The target was a non-specific serine/threonine protein kinase from a flowering plant, and the binder was a 67-residue minibinder.

Target sequence: MTQMLTNILIYGAARHGSPLNFAARLHVALGSAKGILYLHTEADPPIIHRDIKASNILLDSKFNAKVSDFGISRLFPEADADASVSAHVFTYVKGTPGYVDPEYFQTHKLTEKSDVYSLGVVFLELLTGMYPISHGKHIVQEVL

Starting design: QRVEAFRKAFRAAENEEFLKNENVQKLFREFIEAILNPSSSSKLLIQKLIRFLEALERVDEDDDDDQ

The binder's fourth helix lay along a largely hydrophobic, helical surface of the target. Its Ile46, Leu49, Ile50 and Leu53 packed against a patch including target Leu30, Ala33, Leu37, Val116 and Phe123. At one end, binder Ser42 hydrogen-bonded to target His40 and Glu112, and the preceding loop made backbone hydrogen bonds to target Lys113. At the other, several binder residues gathered around target Phe22. The binder's first helix also reached target Val143. All structures and binding effects described here were computed, not measured.

## Trial 1: Pro38→Ser

Binder Pro38, in the loop before helix 4, made a backbone hydrogen bond to target Lys113. Relative to the starting design, Pro38→Ser made the predicted interaction neither stronger nor weaker. The serine only grazed target Glu103 and Lys113, while a shifted pose brought binder Arg2 against target Leu144 and binder Phe52 against target Phe123. Gains and losses may have cancelled, and proline was kept.

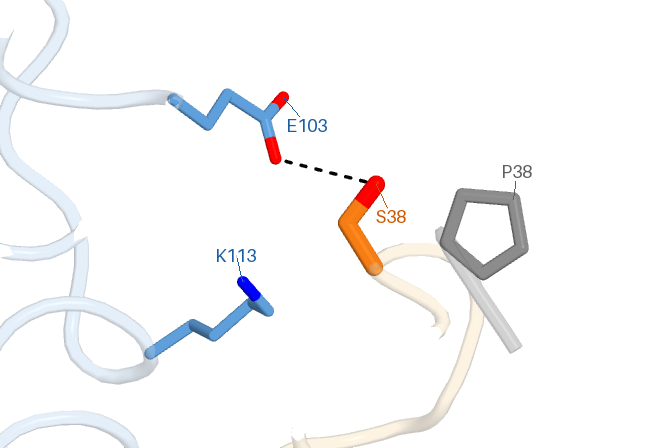
Pro38→Ser near target Glu103 and Lys113, with the old side chain gray, the new one orange and target residues blue. These views use one predicted model apiece and draw its polar contacts as dashes; some don't hold up in repeat predictions, and the text doesn't count them.

## Trial 2: Ile46→Phe

Ile46, on helix 4, packed against target Ala33, Ile36, Leu37 and Val116. In the prediction, Ile46→Phe left the binder holding the target about as tightly. The pose shifted, and the ring exchanged Ala33 for target Leu119. This hydrophobic site apparently accommodated extra bulk without rewarding it, and isoleucine stayed.

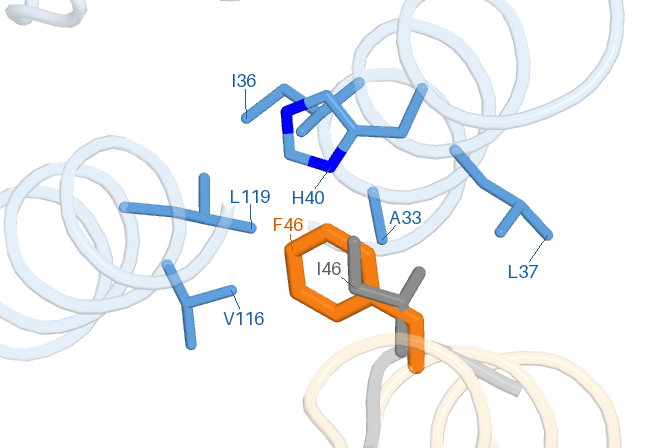
Ile46→Phe among target Ala33, Ile36, Leu37, His40, Val116 and Leu119.

## Trial 3: Glu14→Leu

Glu14, in the loop after helix 1, had no steady contact with the target. Glu14→Leu was predicted to strengthen binding. The leucine packed on target Phe22, and binder Ala13 gained contact with target Leu127. A nonpolar side chain probably covered the aromatic ring as a carboxylate could not. This variant became the working design.

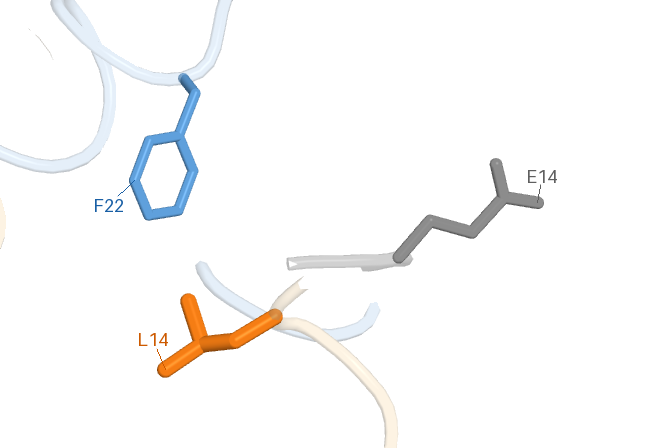
Glu14→Leu beside target Phe22.

## Trial 4: Ala9→Leu

Ala9, on helix 1, rested against target Leu124 and Val143. The computed verdict on Ala9→Leu was that it was inconsequential. Leucine touched the same two residues, suggesting that its additional carbons found little new surface to bury. Alanine was retained.

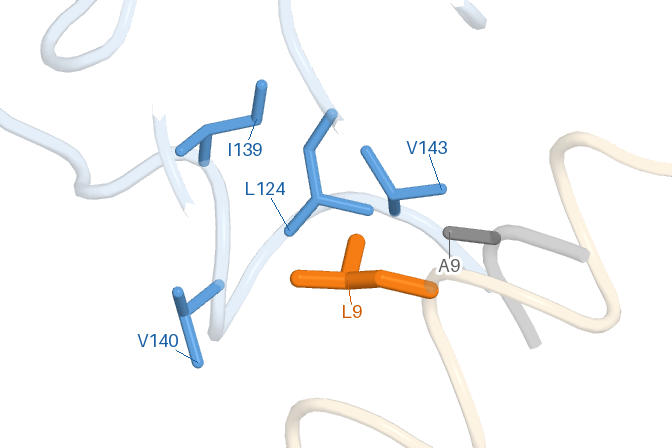
Ala9→Leu near target Leu124, Ile139, Val140 and Val143.

## Trial 5: Ala5→Gly and Glu54→Gln

Ala5, on helix 1, packed on target Val140, and Glu54, on helix 4, on target Leu30. The model indicated that Ala5→Gly with Glu54→Gln left the interface about as strong as before. Glycine made only marginal contact with target Val140 and Val143, while glutamine still lay against Leu30. Neither the methyl group nor the charge seemed essential, although opposing effects could have been hidden. Neither mutation was kept.

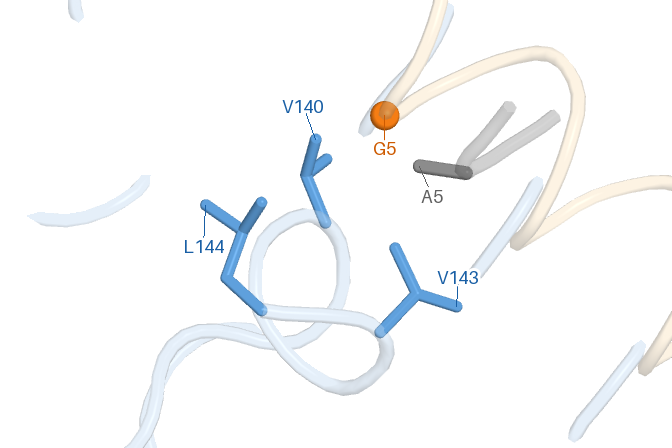
Ala5→Gly near target Val140, Val143 and Leu144.

## Trial 6: Leu45→Ile

Leu45, on helix 4, packed against target Lys113 and Val116. Compared with the working design, Leu45→Ile made the predicted interaction stronger. Isoleucine, which branches closer to the backbone, touched the same residues only lightly, so the contacts did not explain the gain. The mutation was carried forward.

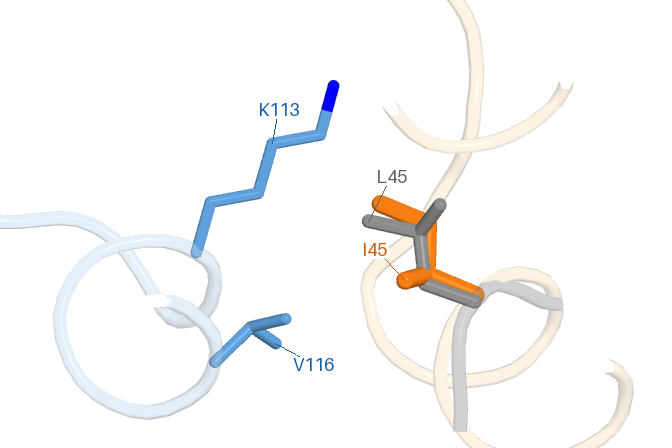
Leu45→Ile beside target Lys113 and Val116.

## Trial 7: Ala9→Thr and Leu56→Asn

Binder Ala9 contacted target Leu124 and Val143, while Leu56, on helix 4, contacted target Leu26. Together, Ala9→Thr and Leu56→Asn left the binder with a looser predicted hold. Threonine made no steady contact, and asparagine only brushed Leu26. The pose shifted, adding contacts with target Phe22 and Leu127 but separating binder Arg2 from target Asp101 and Tyr117, and binder Phe6 from target Gly120. Both mutations placed polar groups by hydrophobic surface, so either could have been responsible. Both were discarded.

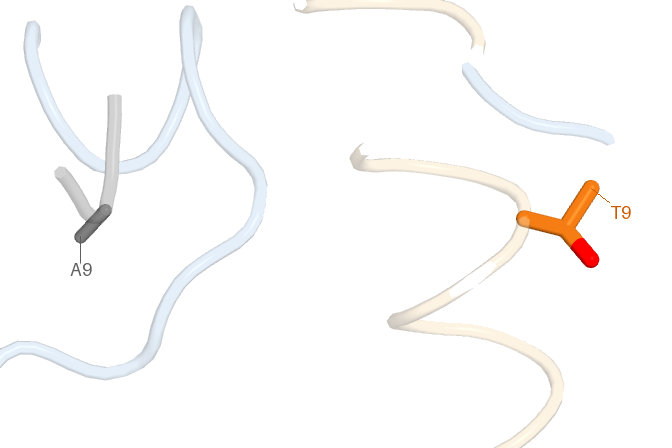
Ala9→Thr, with no target residue close enough to be drawn.

## Trial 8: Ala9→Ile and Ile50→Tyr

Binder Ala9 again started against target Leu124 and Val143, and Ile50, midway along helix 4, lay on target Ala33 and Lys34. Ala9→Ile with Ile50→Tyr was predicted to weaken binding greatly. No reliable pose emerged, so new contacts could not be assigned. Tyrosine may have been too large for the central interface, or β-branched isoleucine may have fitted poorly where leucine had been tolerated. The pair was dropped.

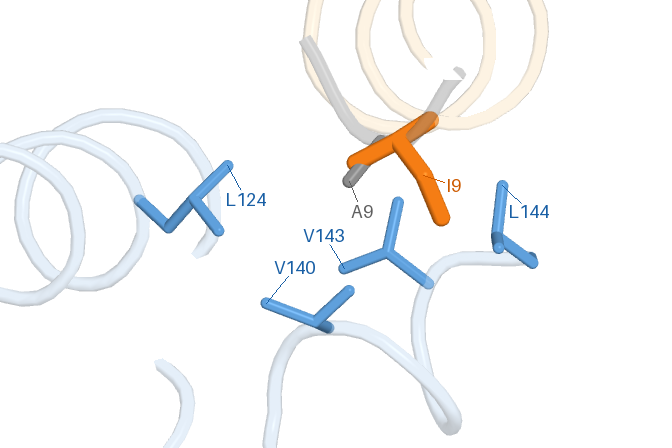
Ala9→Ile laid onto the earlier pose, near target Leu124, Val140, Val143 and Leu144.

## Trial 9: Gln1→Ser and Arg2→Asn

Gln1, at the binder's N-terminus, had no steady target contact. Arg2, on helix 1, formed salt bridges with target Asp101 and Glu103 and packed on target Pro102 and Tyr117. The computed effect of Gln1→Ser with Arg2→Asn was strongly beneficial. Serine lightly touched target Val140 and Leu144, and asparagine grazed target Tyr117 and Val140. The salt bridges disappeared, but binder Ala5 and Lys8 gained target Val143, and binder Phe6 gained target Phe123. Shorter side chains may have let helix 1 settle onto this hydrophobic surface. Both mutations entered the working design.

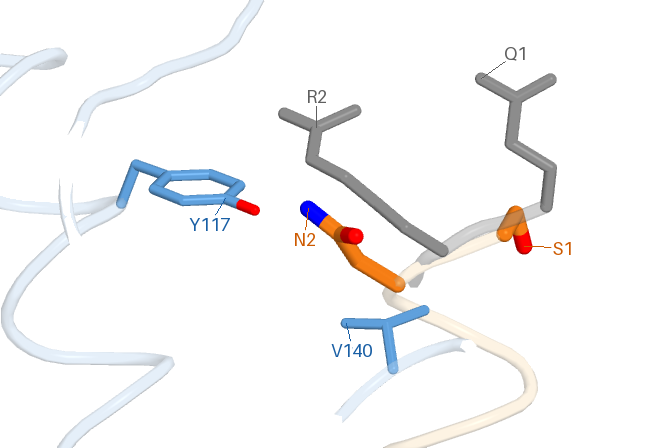
Gln1→Ser and Arg2→Asn near target Tyr117 and Val140.

## Trial 10: Asn2→Arg

Binder Asn2 lay lightly against target Tyr117 and Val140. According to the model, Asn2→Arg, with Ser1 left in place, weakened the interface. The arginine found no steady partner. Binder Phe6 and Ile45 picked up target Val140 and Lys113, respectively, but the three helix 1 packing contacts gained in trial 9 vanished. This suggested that position 2 accounted for at least part of that improvement, and asparagine remained.

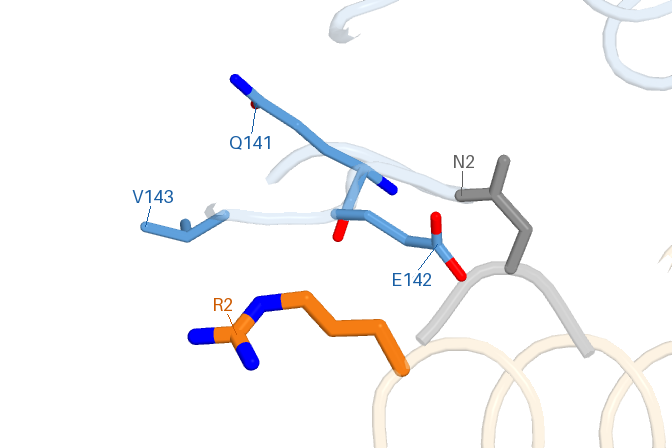
Asn2→Arg near target Gln141, Glu142 and Val143.

## Trial 11: Ser1→Arg and Ser42→Ile

Binder Ser1 grazed target Val140 and Leu144, while Ser42, on helix 4, hydrogen-bonded to target His40 and Glu112. Against the working design, Ser1→Arg with Ser42→Ile made the predicted interaction far weaker. Arginine made no steady contact, and isoleucine packed on target His40, Glu112 and Val116 without the hydrogen bonds. Binder Ala5 lost target Val140, Val143 and Leu144, although binder Phe6 and Ala9 gained contacts. Covering polar groups without bonding to them was a plausible cost, as was displacing helix 1, but the two could not be separated. Both serines were kept.

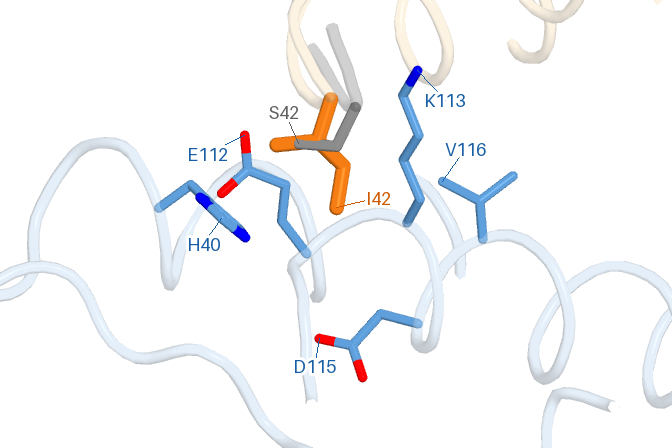
Ser42→Ile among target His40, Glu112, Lys113, Asp115 and Val116.

## Trial 12: Phe6→Leu

Phe6, on helix 1, packed on target Gly120, Phe123 and Leu124. Phe6→Leu left the binder gripping the target less tightly in the prediction. Leucine exchanged Phe123 for target Tyr117. Binder Ala9 gained target Leu124 and Val143, but binder Ala5 and Lys8 lost Val143. The flat ring probably filled the space over Gly120 better and helped position the helix, so phenylalanine stayed.

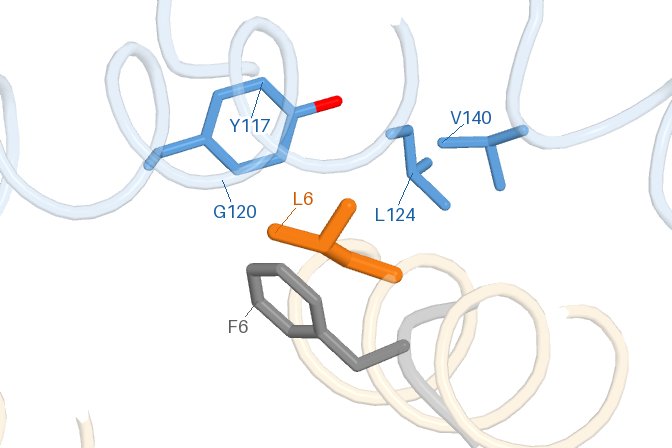
Phe6→Leu near target Tyr117, Gly120, Leu124 and Val140.

## Trial 13: Leu53→Phe

Leu53, on helix 4, sat against target Ala29, Leu30 and Phe123. Leu53→Phe was predicted to weaken binding. The ring kept those partners and added target Leu26 and Leu127. Helix 1, however, traded the contacts of Ala5 with target Val140, Val143 and Leu144 for others through Phe6 and Ala9. Extra central bulk may have disturbed the fit elsewhere, and leucine was retained.

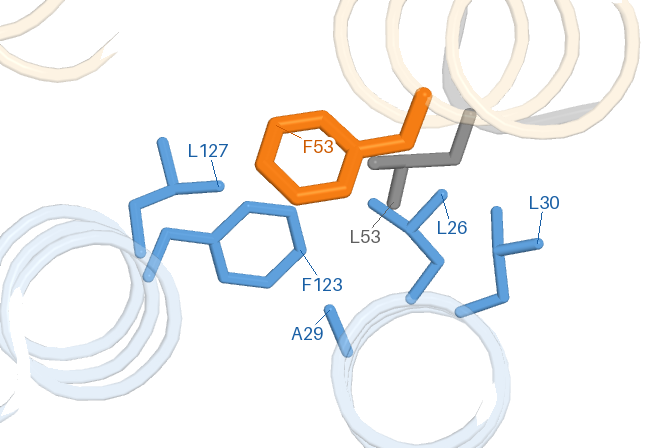
Leu53→Phe among target Leu26, Ala29, Leu30, Phe123 and Leu127.

## Trial 14: Glu57→Gln

Glu57, on helix 4, made only glancing contact with target Leu26, His27 and Leu30. By computation, Glu57→Gln was of little consequence. Glutamine brushed the same residues, suggesting that charge mattered little at this edge. The working design was unchanged.

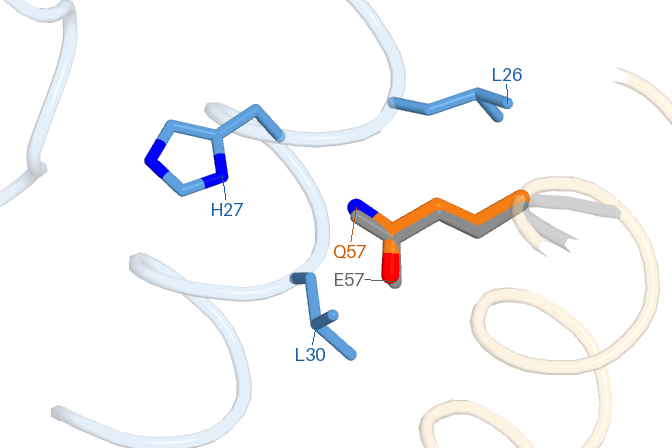
Glu57→Gln near target Leu26, His27 and Leu30.

## Trial 15: Leu56→Ile

Binder Leu56 packed on target Leu26. In the model, Leu56→Ile weakened the interface. Isoleucine kept Leu26 and added target Phe22, so the contacts offered no explanation. Its β-branch may have suited this helical position less well, and leucine stayed.

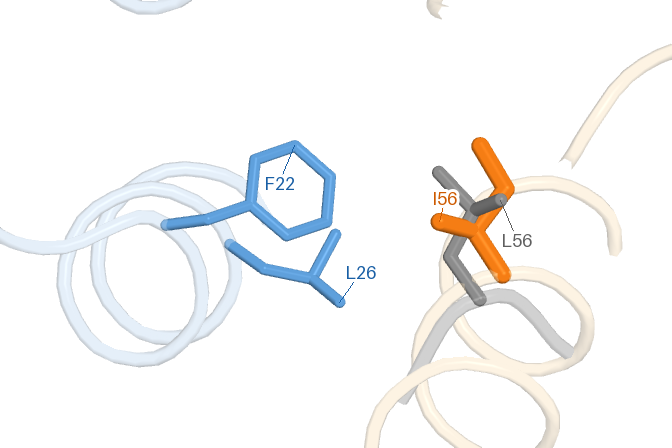
Leu56→Ile beside target Phe22 and Leu26.

## Trial 16: Asp60→Phe

Asp60, late in helix 4, skimmed target Phe22, Ala23 and Leu26. Relative to the working design, Asp60→Phe made the predicted interaction weaker. The ring packed on Phe22, and helix 1 gained some contacts, but binder Ala5 lost target Val143, binder Phe6 lost target Phe123, and binder Lys8 lost its hydrogen bond to the backbone of target Leu144. These distant losses may have outweighed the local gain. Aspartate was kept.

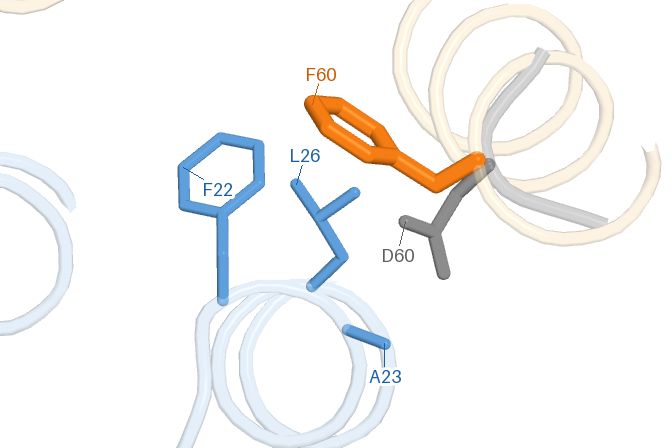
Asp60→Phe near target Phe22, Ala23 and Leu26.

## The final design

The best design came from trial 9 and carried Gln1→Ser, Arg2→Asn, Glu14→Leu and Leu45→Ile. Its interface was modelled with confidence, and its predicted binding was far stronger than that of the starting design.

Final sequence: SNVEAFRKAFRAALNEEFLKNENVQKLFREFIEAILNPSSSSKLIIQKLIRFLEALERVDEDDDDDQ

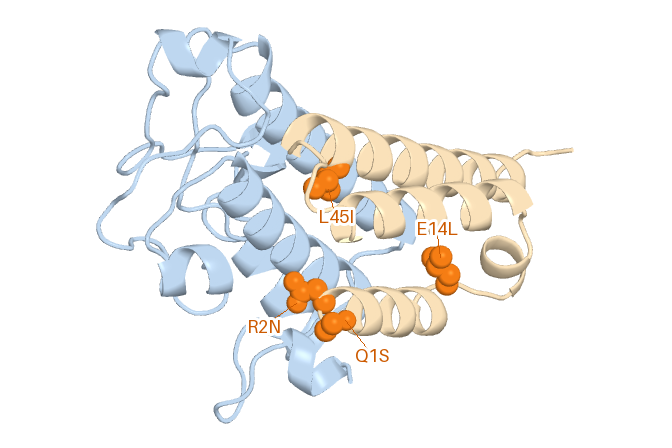
The final complex, with the target pale blue, the binder pale orange and side chains differing from the start as orange spheres.

## What the target favored

The predictions favored a hydrophobic face on binder helix 4, formed by Ile46, Leu49, Ile50, Leu53 and Leu56, with isoleucine preferred to leucine at position 45. Binder Ser42 and the preceding loop supplied hydrogen bonds to target His40, Glu112 and Lys113, and a small polar residue at position 42 appeared the safer choice, though it was never changed alone. Target Phe22 favored leucine over glutamate at binder position 14.

On helix 1, the predictions favored aromatic Phe6 over target Gly120 and short polar residues at the N-terminus, with Ala5 and Lys8 lying against target Val143. Several variants with weaker predicted binding lost this arrangement. They argued against arginine at position 2, leucine at 6, phenylalanine at 53 or 60, and isoleucine at 56. Added bulk at positions 9 and 46 brought no benefit, and neither salt bridges nor additional local contacts guaranteed a better predicted fit.